Engineer: The target is a PKD domain-containing protein from unclassified Acidobacteriota.

Target sequence: MTQSRGLRCTRAAAAAAIVSLGFAVDAQQPDARKPSVSLRATPPMGFSPLRVRTTVDIRDGSDDFADFYCPTIEWDWGDGTISENSGDCNPYEAGKSSIQRRFTAEHTYRMGGSYRVVFRMKQKSKLVGSATASVQVRSGAGEGFGR

Starting minibinder sequence: MVDYVMELLSEISFFREYYEKNKDTIYEKLSKYDGDIEGLLKVIRELLRKSGVYDEEEIDEIIESMRQMMEAYKAENQ

Co-folded model of the target and the binder:
């Protein structure tokens, strides 16, 4: 054809109409019903011995999220110690049970160091949620005091 | 002193998002009180309140711990 044939493939330009509007909906739904887990340490820094209170907040998501109902909870304090607690609750009932939305625990760091606190929620040994926080402890004058 | 305070604030995990969004403003506010630990702590207290995540008891504990660290830093770097 005398018309732009030599034109190097310009004809396909229109096809891309990618109608692919992806509605398909990406099946990767984030766990929109799964609540978020956050952890903070107060104070997050100081001189040894440093007493720290941690607060875990469980926000958003479903109030009856089964994996978060009556969990075993664990604090790994990052200094070789672990605190663990389990609830004794009524059986789970969808639509009626409510999850606990706040957990607290205290710990004293006796030595200077950079510690990573890890909070874990478990259902029958399966990890179902977690959060971390940092605590920066400087060695204080009384660090060896009281041995 | 202001750079040390910025370092301490940047290490607070739960405060990090607020810190990253407001870093230049935080620096400007703190710079008005360089060398004035109580002035710096007043600014830090206001920032902790604005973050919206801490109650007053928590803020008091953070402020006292930071005061001790800032006093030690000043003594070490005088």

Analyst: Every structure and outcome here is a computed prediction, not a laboratory measurement.

Engineer: The first design gives the binder phenylalanine in place of Ser13, arginine in place of both Glu57 and Glu61, and glutamine in place of Met66. Ser13 hydrogen-bonds to the backbone of target Ser134, and Glu61 touches target Thr42 and salt-bridges target Arg53. Glu57 and Met66 only graze the target. Any binding penalty?

Analyst: Yes, a large predicted penalty, and no reliable pose emerges. Two arginines near target Arg53 could repel it, though no single swap can be blamed.

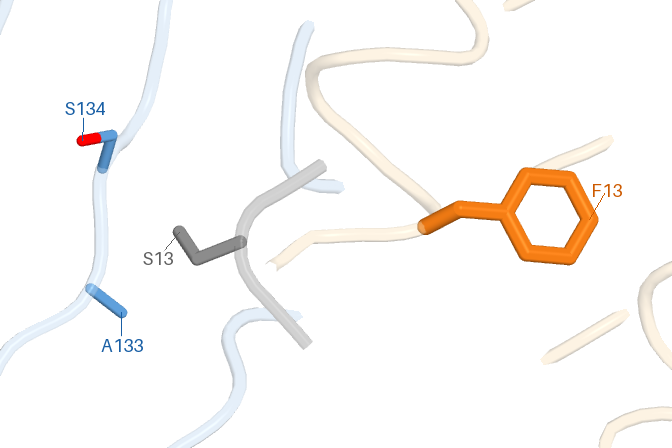
Phenylalanine in place of Ser13, overlaid on the parent pose near target Ala133 and Ser134, with the old side chain gray, the new one orange and target residues blue. The close-ups each come from a single predicted structure, whose polar contacts are dashed; a bond that most other predictions lack is treated as absent in the text.

Engineer: From the starting sequence again, take phenylalanine in place of Leu8, which rests on target Met45, and tyrosine in place of Glu61, the partner of target Arg53. Does that weaken or strengthen binding?

Analyst: It weakens predicted binding sharply. The binder's placement becomes uncertain, so contacts cannot explain why; one or both rings may be too bulky.

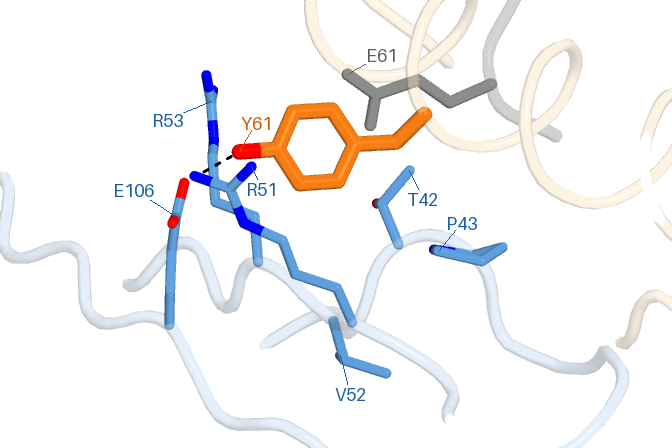
Tyrosine in place of Glu61, with target residues including Thr42, Pro43 and Arg53.

Engineer: Consider isoleucine in place of Val53, lysine in place of both Glu58 and Ser65, and leucine in place of Gln68. Val53 brushes target Arg40, while Glu58 salt-bridges it and hydrogen-bonds to target Thr42. Ser65 touches target Pro43 and bonds to the backbone of target Met45, and Gln68 lies against target Phe47. A stronger binder or a weaker one?

Analyst: A much weaker one is predicted, with no dependable pose. Lysine at 58 would face a like charge, and lysine at 65 may not fit so near the target backbone.

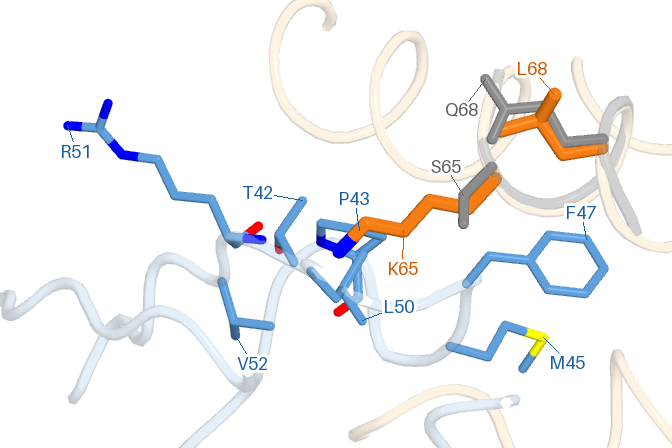
Lysine in place of Ser65 and leucine in place of Gln68, overlaid on the parent pose near target Pro43, Met45 and Phe47.

Engineer: Quick check on glutamine in place of Val53 and valine in place of Glu58, both neighbors of target Arg40: gain, loss, or wash?

Analyst: A large computed loss, with the docking unresolved. Valine can make neither the salt bridge nor the hydrogen bond of Glu58, a plausible cause, although the swap is not isolated.

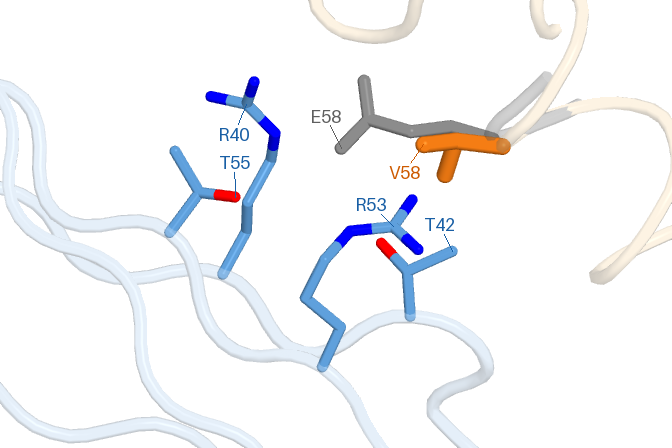
Valine in place of Glu58, overlaid on the parent pose near target Arg40 and Thr42.

Engineer: Suppose I adopt lysine in place of Leu8, leucine in place of Phe14, glutamine in place of Glu61 and threonine in place of Ser65. The old residues contact target Met45, Arg40, Arg53 and Pro43, respectively. Worth keeping?

Analyst: No, predicted binding declines steeply. Positions 8, 14 and 65 keep their contacts, but Gln61 loses the salt bridge and only skims the surface. Target Arg138 trades binder Met69 for a salt bridge with binder Glu76. The loosened position 61, or a charge against the nonpolar target Met45, may be responsible.

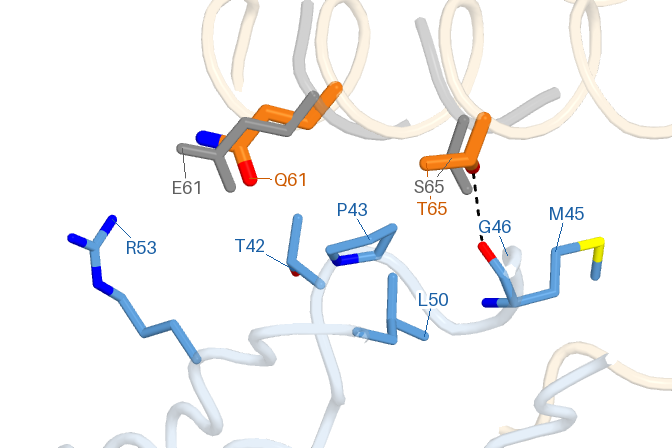
Threonine in place of Ser65 and glutamine in place of Glu61, near target Thr42, Pro43, Met45 and Arg53.

Engineer: Leu8 sits on target Met45, and Ser13 bonds to target Ser134. If I introduce tyrosine in place of Leu8 and isoleucine in place of Ser13, does binding go down?

Analyst: Yes, modelled binding drops a long way, and the binder shifts. Tyr8 adds a hydrogen bond to the backbone of target Met45, but Ile13 holds nothing steadily and binder Ile62 leaves target Pro44. Losing the serine hydroxyl may release an anchor on the target strand.

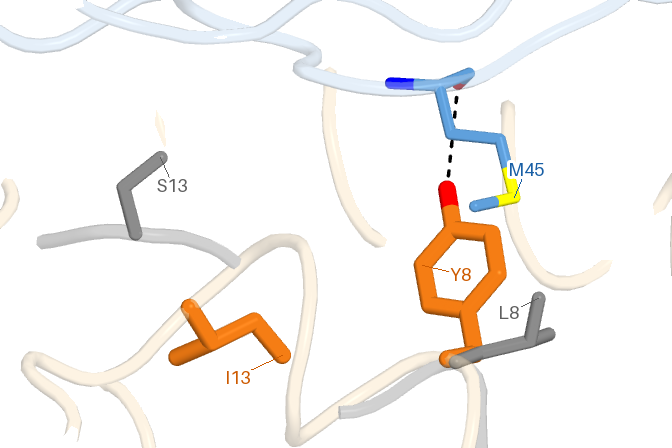
Tyrosine in place of Leu8 and isoleucine in place of Ser13, with target Met45 and the old binder overlaid on the new pose.

Engineer: Now take lysine in place of Glu7, which has no steady contact, and isoleucine in place of Glu61, which meets target Thr42 and Arg53. Any binding penalty?

Analyst: None; it's a predicted bonus, and this becomes the parent sequence for the next design. Ile61 packs against target Thr42 and Pro43, while binder Glu57 takes over the salt bridge to target Arg53. Lys7 sits near a like charge, target Arg138, so the added packing seems the likelier benefit, though the swaps are not separated.

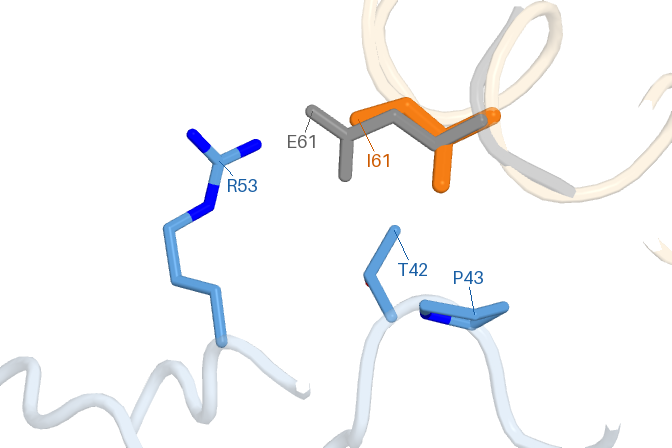
Isoleucine in place of Glu61, near target Thr42, Pro43 and Arg53.

Engineer: To that parent I add aspartate in place of Ser13, isoleucine in place of Phe14, arginine in place of Ile62 and tyrosine in place of Gln68. Ser13 holds target Ser134, Phe14 covers target Ser38 through Arg40, Ile62 touches target Thr42 and Pro44, and Gln68 meets target Phe47. Does binding weaken or strengthen?

Analyst: It weakens greatly in the prediction, and the binder docks differently. Arg62 now lies on target Phe47 and Tyr68 on target Pro43 through Met45, while positions 13 and 14 lose their partners. The new charges may be incompatible with the original fit.

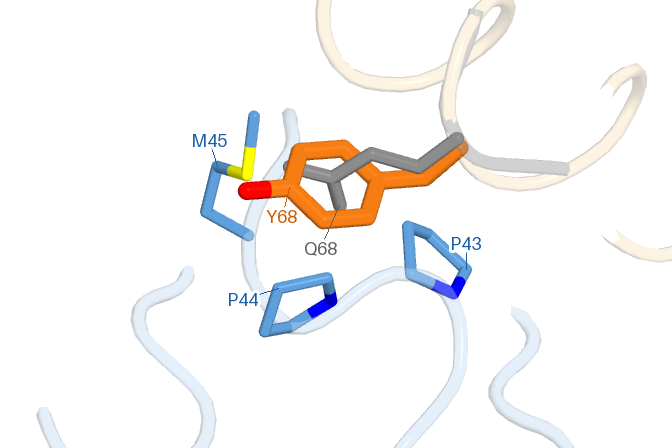
Tyrosine in place of Gln68 near target Pro43, Pro44 and Met45, with the old binder overlaid on the new pose.

Engineer: How about methionine in place of Phe14, tyrosine in place of Ile61, leucine in place of Ser65 and phenylalanine in place of Gln68? Their current target partners include Arg40, Thr42, Met45 and Phe47, respectively. Stronger than the parent sequence, or weaker?

Analyst: Far weaker, as predicted, without a trustworthy pose. Three larger side chains on one face of the fourth helix may crowd the target, and leucine cannot make the Ser65 hydrogen bond.

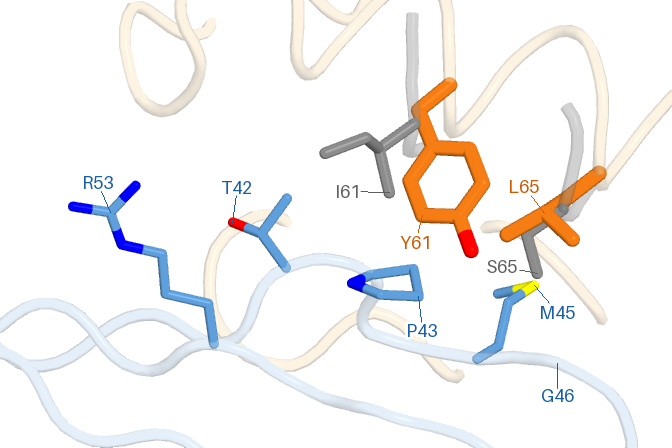
Tyrosine in place of Ile61 and leucine in place of Ser65, near target Thr42, Pro43 and Met45.

Engineer: Glu58 holds target Arg40 and Thr42, and Ser65 holds target Pro43 and Met45. With tyrosine in place of Glu58 and glutamate in place of Ser65: gain, loss, or wash?

Analyst: A heavy predicted loss, with no convincing placement. The likely trouble is that two polar anchors are disturbed at once.

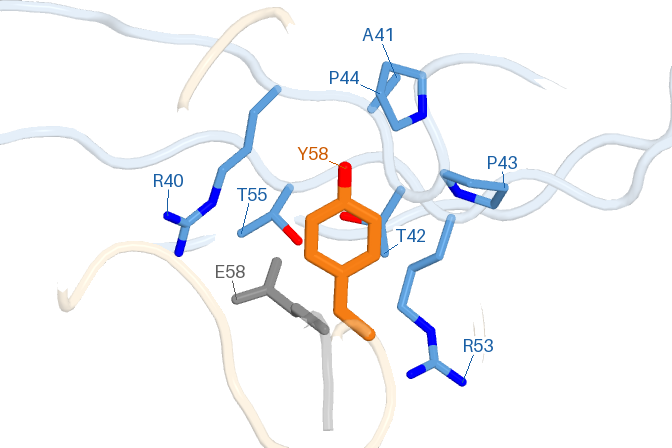
Tyrosine in place of Glu58, with target residues including Arg40, Thr42 and Arg53.

Engineer: This design has methionine in place of Leu8, glycine in place of Asp24, isoleucine in place of Val53 and threonine in place of Ile62. Leu8 touches target Met45, Asp24 has no stable contact, Val53 grazes target Arg40, and Ile62 meets target Thr42 and Pro44. Worth keeping?

Analyst: Yes, predicted binding improves, and all four swaps enter the parent sequence. Met8 stays on target Met45, Ile53 settles against target Arg40, and Thr62 retains only target Pro44. Binder Glu76 gains a salt bridge to target Arg138, while Glu58 loses its hydrogen bond to target Thr42. The gains may outweigh the losses, but credit cannot be assigned.

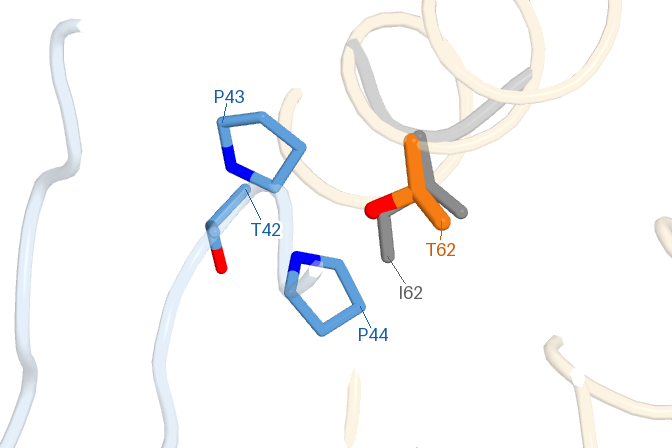
Threonine in place of Ile62, near target Thr42, Pro43 and Pro44.

Engineer: Say I introduce lysine in place of Glu11, serine in place of Phe14, glutamate in place of Thr25 and alanine in place of Leu47. Glu11 rests on target Gln136 and Phe14 on target Ser38 and Arg40; the others have no lasting target contact. Does binding go down?

Analyst: No, it is predicted to go up, making this the parent sequence. Lys11 keeps target Gln136 and adds a backbone hydrogen bond to target Ser134. Ser14 still touches target Arg40, which binder Glu58 now packs against too. The binder may sit more snugly on these strands, though any of the swaps could contribute.

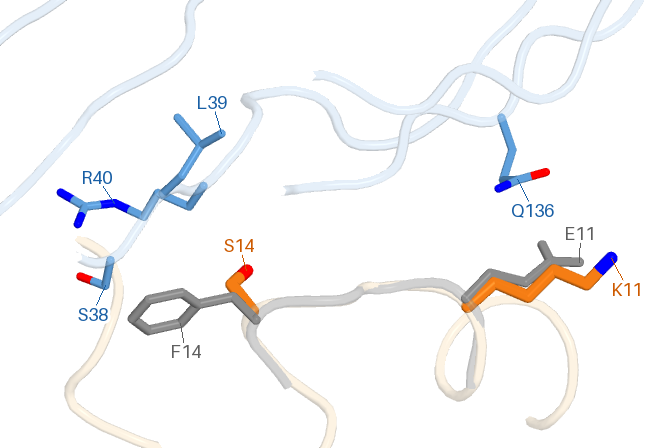
Serine in place of Phe14 and lysine in place of Glu11, near target Ser38, Leu39, Arg40 and Gln136.

Engineer: Next come methionine in place of Leu40, threonine in place of Asp55, glutamate in place of Ile61 and alanine in place of Glu76. The first two lack steady target contacts, Ile61 covers target Thr42 and Pro43, and Glu76 pairs with target Arg138. Any penalty?

Analyst: None predicted, and no bonus either, so the parent stays. Glu61 reclaims target Arg53 from binder Glu57, which may offset the lost packing. Ala76 gives up its salt bridge, suggesting that pairing is dispensable.

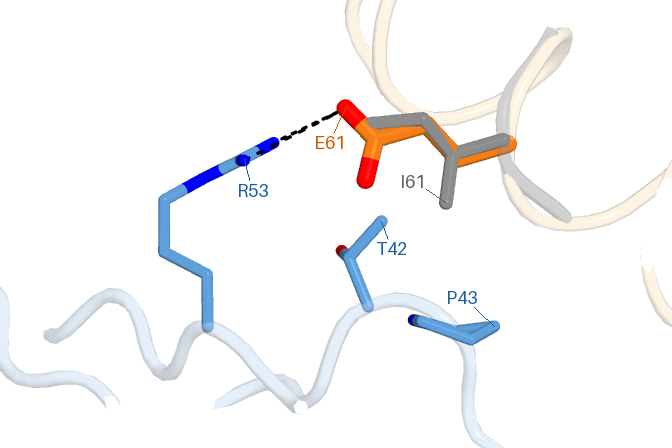
Glutamate in place of Ile61, near target Thr42, Pro43 and Arg53.

Engineer: Try isoleucine in place of Met8, threonine in place of Ser13, isoleucine in place of Gln68 and leucine in place of Met69. Ser13 meets target Ala133 and Ser134; the others share the target stretch from Met45 to Phe47. Does that weaken or strengthen binding?

Analyst: Neither; computed binding is steady, and the parent is unchanged. Those contacts persist, Thr13 adds a hydrogen bond to target Ser134, and Leu69 reaches target Arg138. Preserving the hydroxyl and the packing probably explains the tolerance.

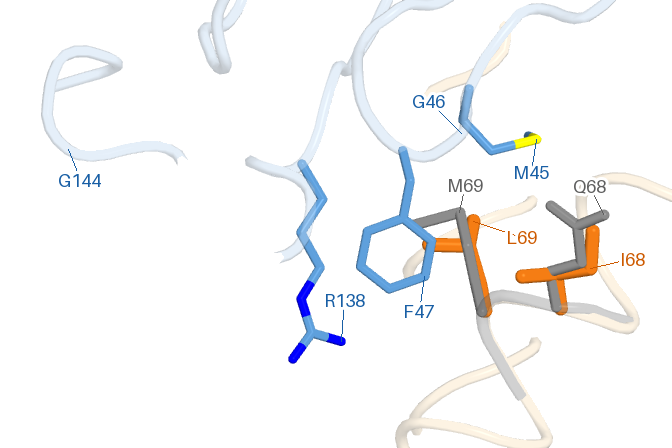
Leucine in place of Met69 and isoleucine in place of Gln68, near target Met45, Gly46, Phe47 and Arg138.

Engineer: What about isoleucine in place of Lys11, leucine in place of Tyr54, tyrosine in place of Glu57 and glutamine in place of Ser65? Lys11 contacts target Ser134 and Gln136, Tyr54 leans on target Arg40, Glu57 pairs with target Arg53, and Ser65 bonds to target Met45. A stronger binder or a weaker one?

Analyst: A far weaker one is expected, and its pose is unreliable. Glutamine may be too long for position 65, but the other swaps also alter interface residues.

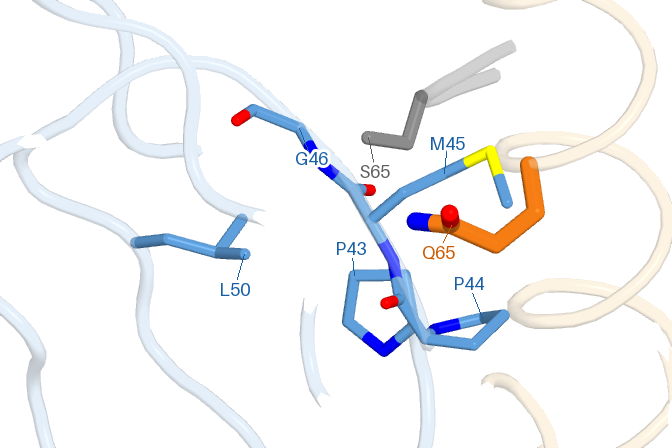
Glutamine in place of Ser65, overlaid on the parent pose near target Pro43, Pro44 and Met45.

Engineer: Quick check on alanine in place of both Lys7 and Glu76, serine in place of Lys11 and glutamate in place of Ile61. Lys7 now has no steady partner, while the others meet target Arg138, Gln136 and Pro43, respectively. Gain, loss, or wash?

Analyst: A predicted wash, so nothing carries forward. Ser11 only brushes the target, Ala76 loses the salt bridge, and binder Gln68 leaves target Phe47. Glu61 pairing with target Arg53 and binder Met69 reaching target Arg138 may compensate.

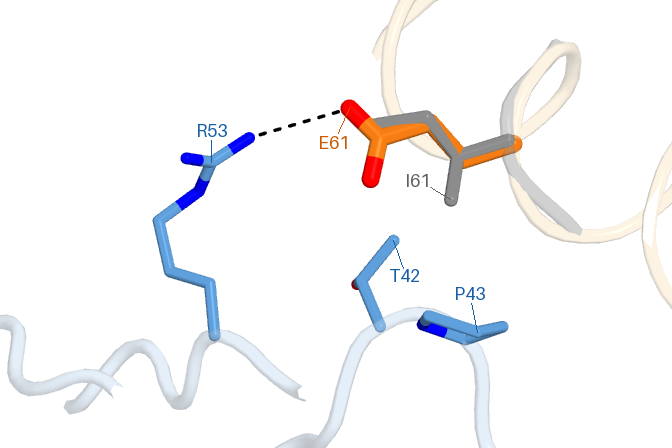
Glutamate in place of Ile61, beside target Thr42, Pro43 and Arg53.

Engineer: Glu57 and Glu76 salt-bridge target Arg53 and Arg138, respectively. Would proline in place of Glu57 and histidine in place of Glu76 be worth keeping?

Analyst: Not especially; predicted binding barely changes, and the parent stays. Pro57 makes no stable contact, and His76 rests against target Phe145. Both bridges vanish, so they probably contribute little, as is common for charge pairs exposed to water.

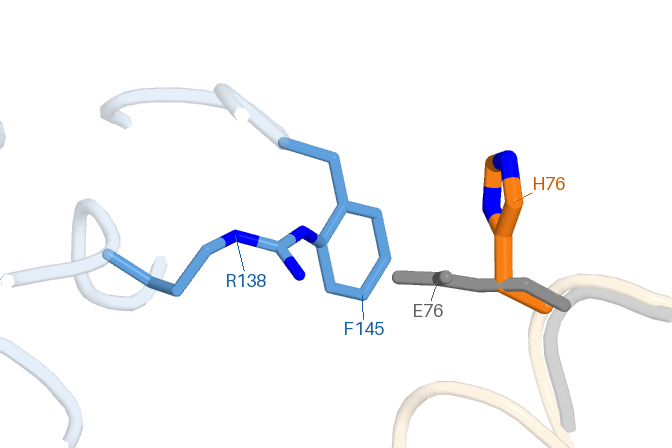
Histidine in place of Glu76, near target Arg138 and Phe145.

Engineer: If I introduce proline in place of Glu38 and threonine in place of Asp55, where neither old residue steadily touches the target, does binding go down?

Analyst: No, it holds steady in the prediction, and neither swap is kept. The new residues also stay off the target, which likely explains it.

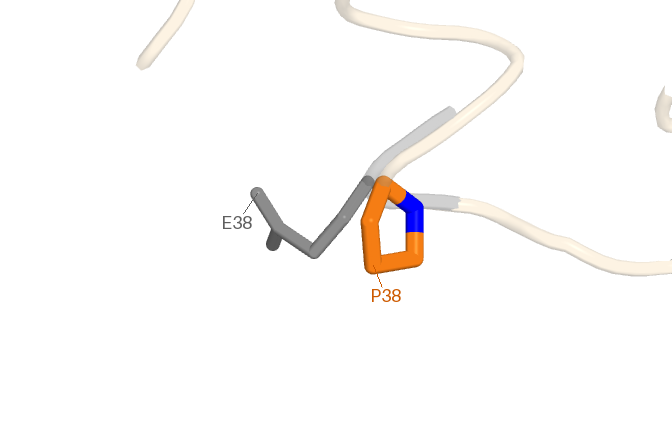
Proline in place of Glu38, with no target residue close enough to draw.

Engineer: Take threonine in place of Ile12, phenylalanine in place of Ile61, valine in place of Ala72 and glutamine in place of Glu76. Ile12 covers target Pro44 and Met45, Ile61 covers target Thr42 and Pro43, Ala72 touches target Phe47, and Glu76 pairs with target Arg138. Any penalty?

Analyst: Yes, a predicted penalty, so the parent stands. Thr12 loses target Met45, Phe61 loses target Pro43, and Gln76 loses the bridge. Val72 keeps its contact, and binder Tyr4 and Met69 pick up target Arg138. Reduced nonpolar packing at 12 and 61 seems the likeliest cause.

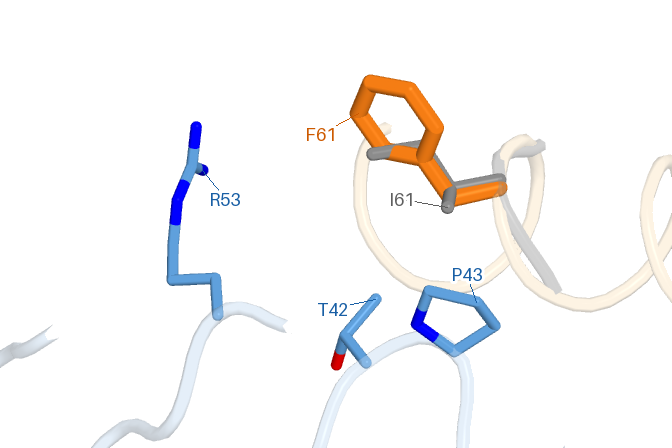
Phenylalanine in place of Ile61, near target Thr42, Pro43 and Arg53.

Engineer: Which design is best overall?

Analyst: The current parent sequence, carrying Lys7, Met8, Lys11, Ser14, Gly24, Glu25, Ala47, Ile53, Ile61 and Thr62. It is predicted to bind far better than the start, with a confidently modelled interface.

Its sequence is: MVDYVMKMLSKISSFREYYEKNKGEIYEKLSKYDGDIEGLLKVIREALRKSGIYDEEEIDITIESMRQMMEAYKAENQ

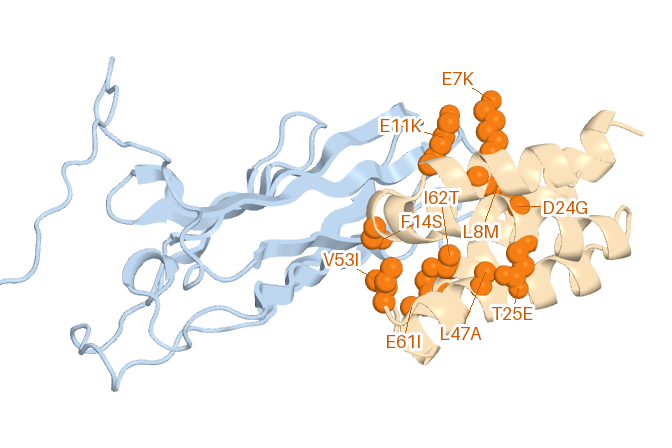
The whole final complex, with the target pale blue, the binder pale orange and side chains that differ from the start as orange spheres.

Engineer: What does this target want from a binder?

Analyst: The predictions favor close packing along target Thr42 through Phe47. That means flexible or branched nonpolar side chains at binder positions 8, 12 and 69, supported by Thr62, Ala72 and glutamine or isoleucine at 68. Position 61 accepts isoleucine for packing or glutamate for pairing with target Arg53.

They also favor polar anchors: Glu58 facing target Arg40 and Thr42, a small Ser65 against the backbone of target Met45, and serine or threonine at 13 against the backbone of target Ser134. Binder Tyr54 and position 14, where serine suffices, flank target Arg40. The salt bridges from binder positions 57 and 76 appear optional.

Because the swaps come in groups, what to avoid is an inference, but the predictions disfavor replacing Glu58, enlarging Ser65, removing the hydroxyl at 13, or placing aromatic rings or positive charges at 8 or 61.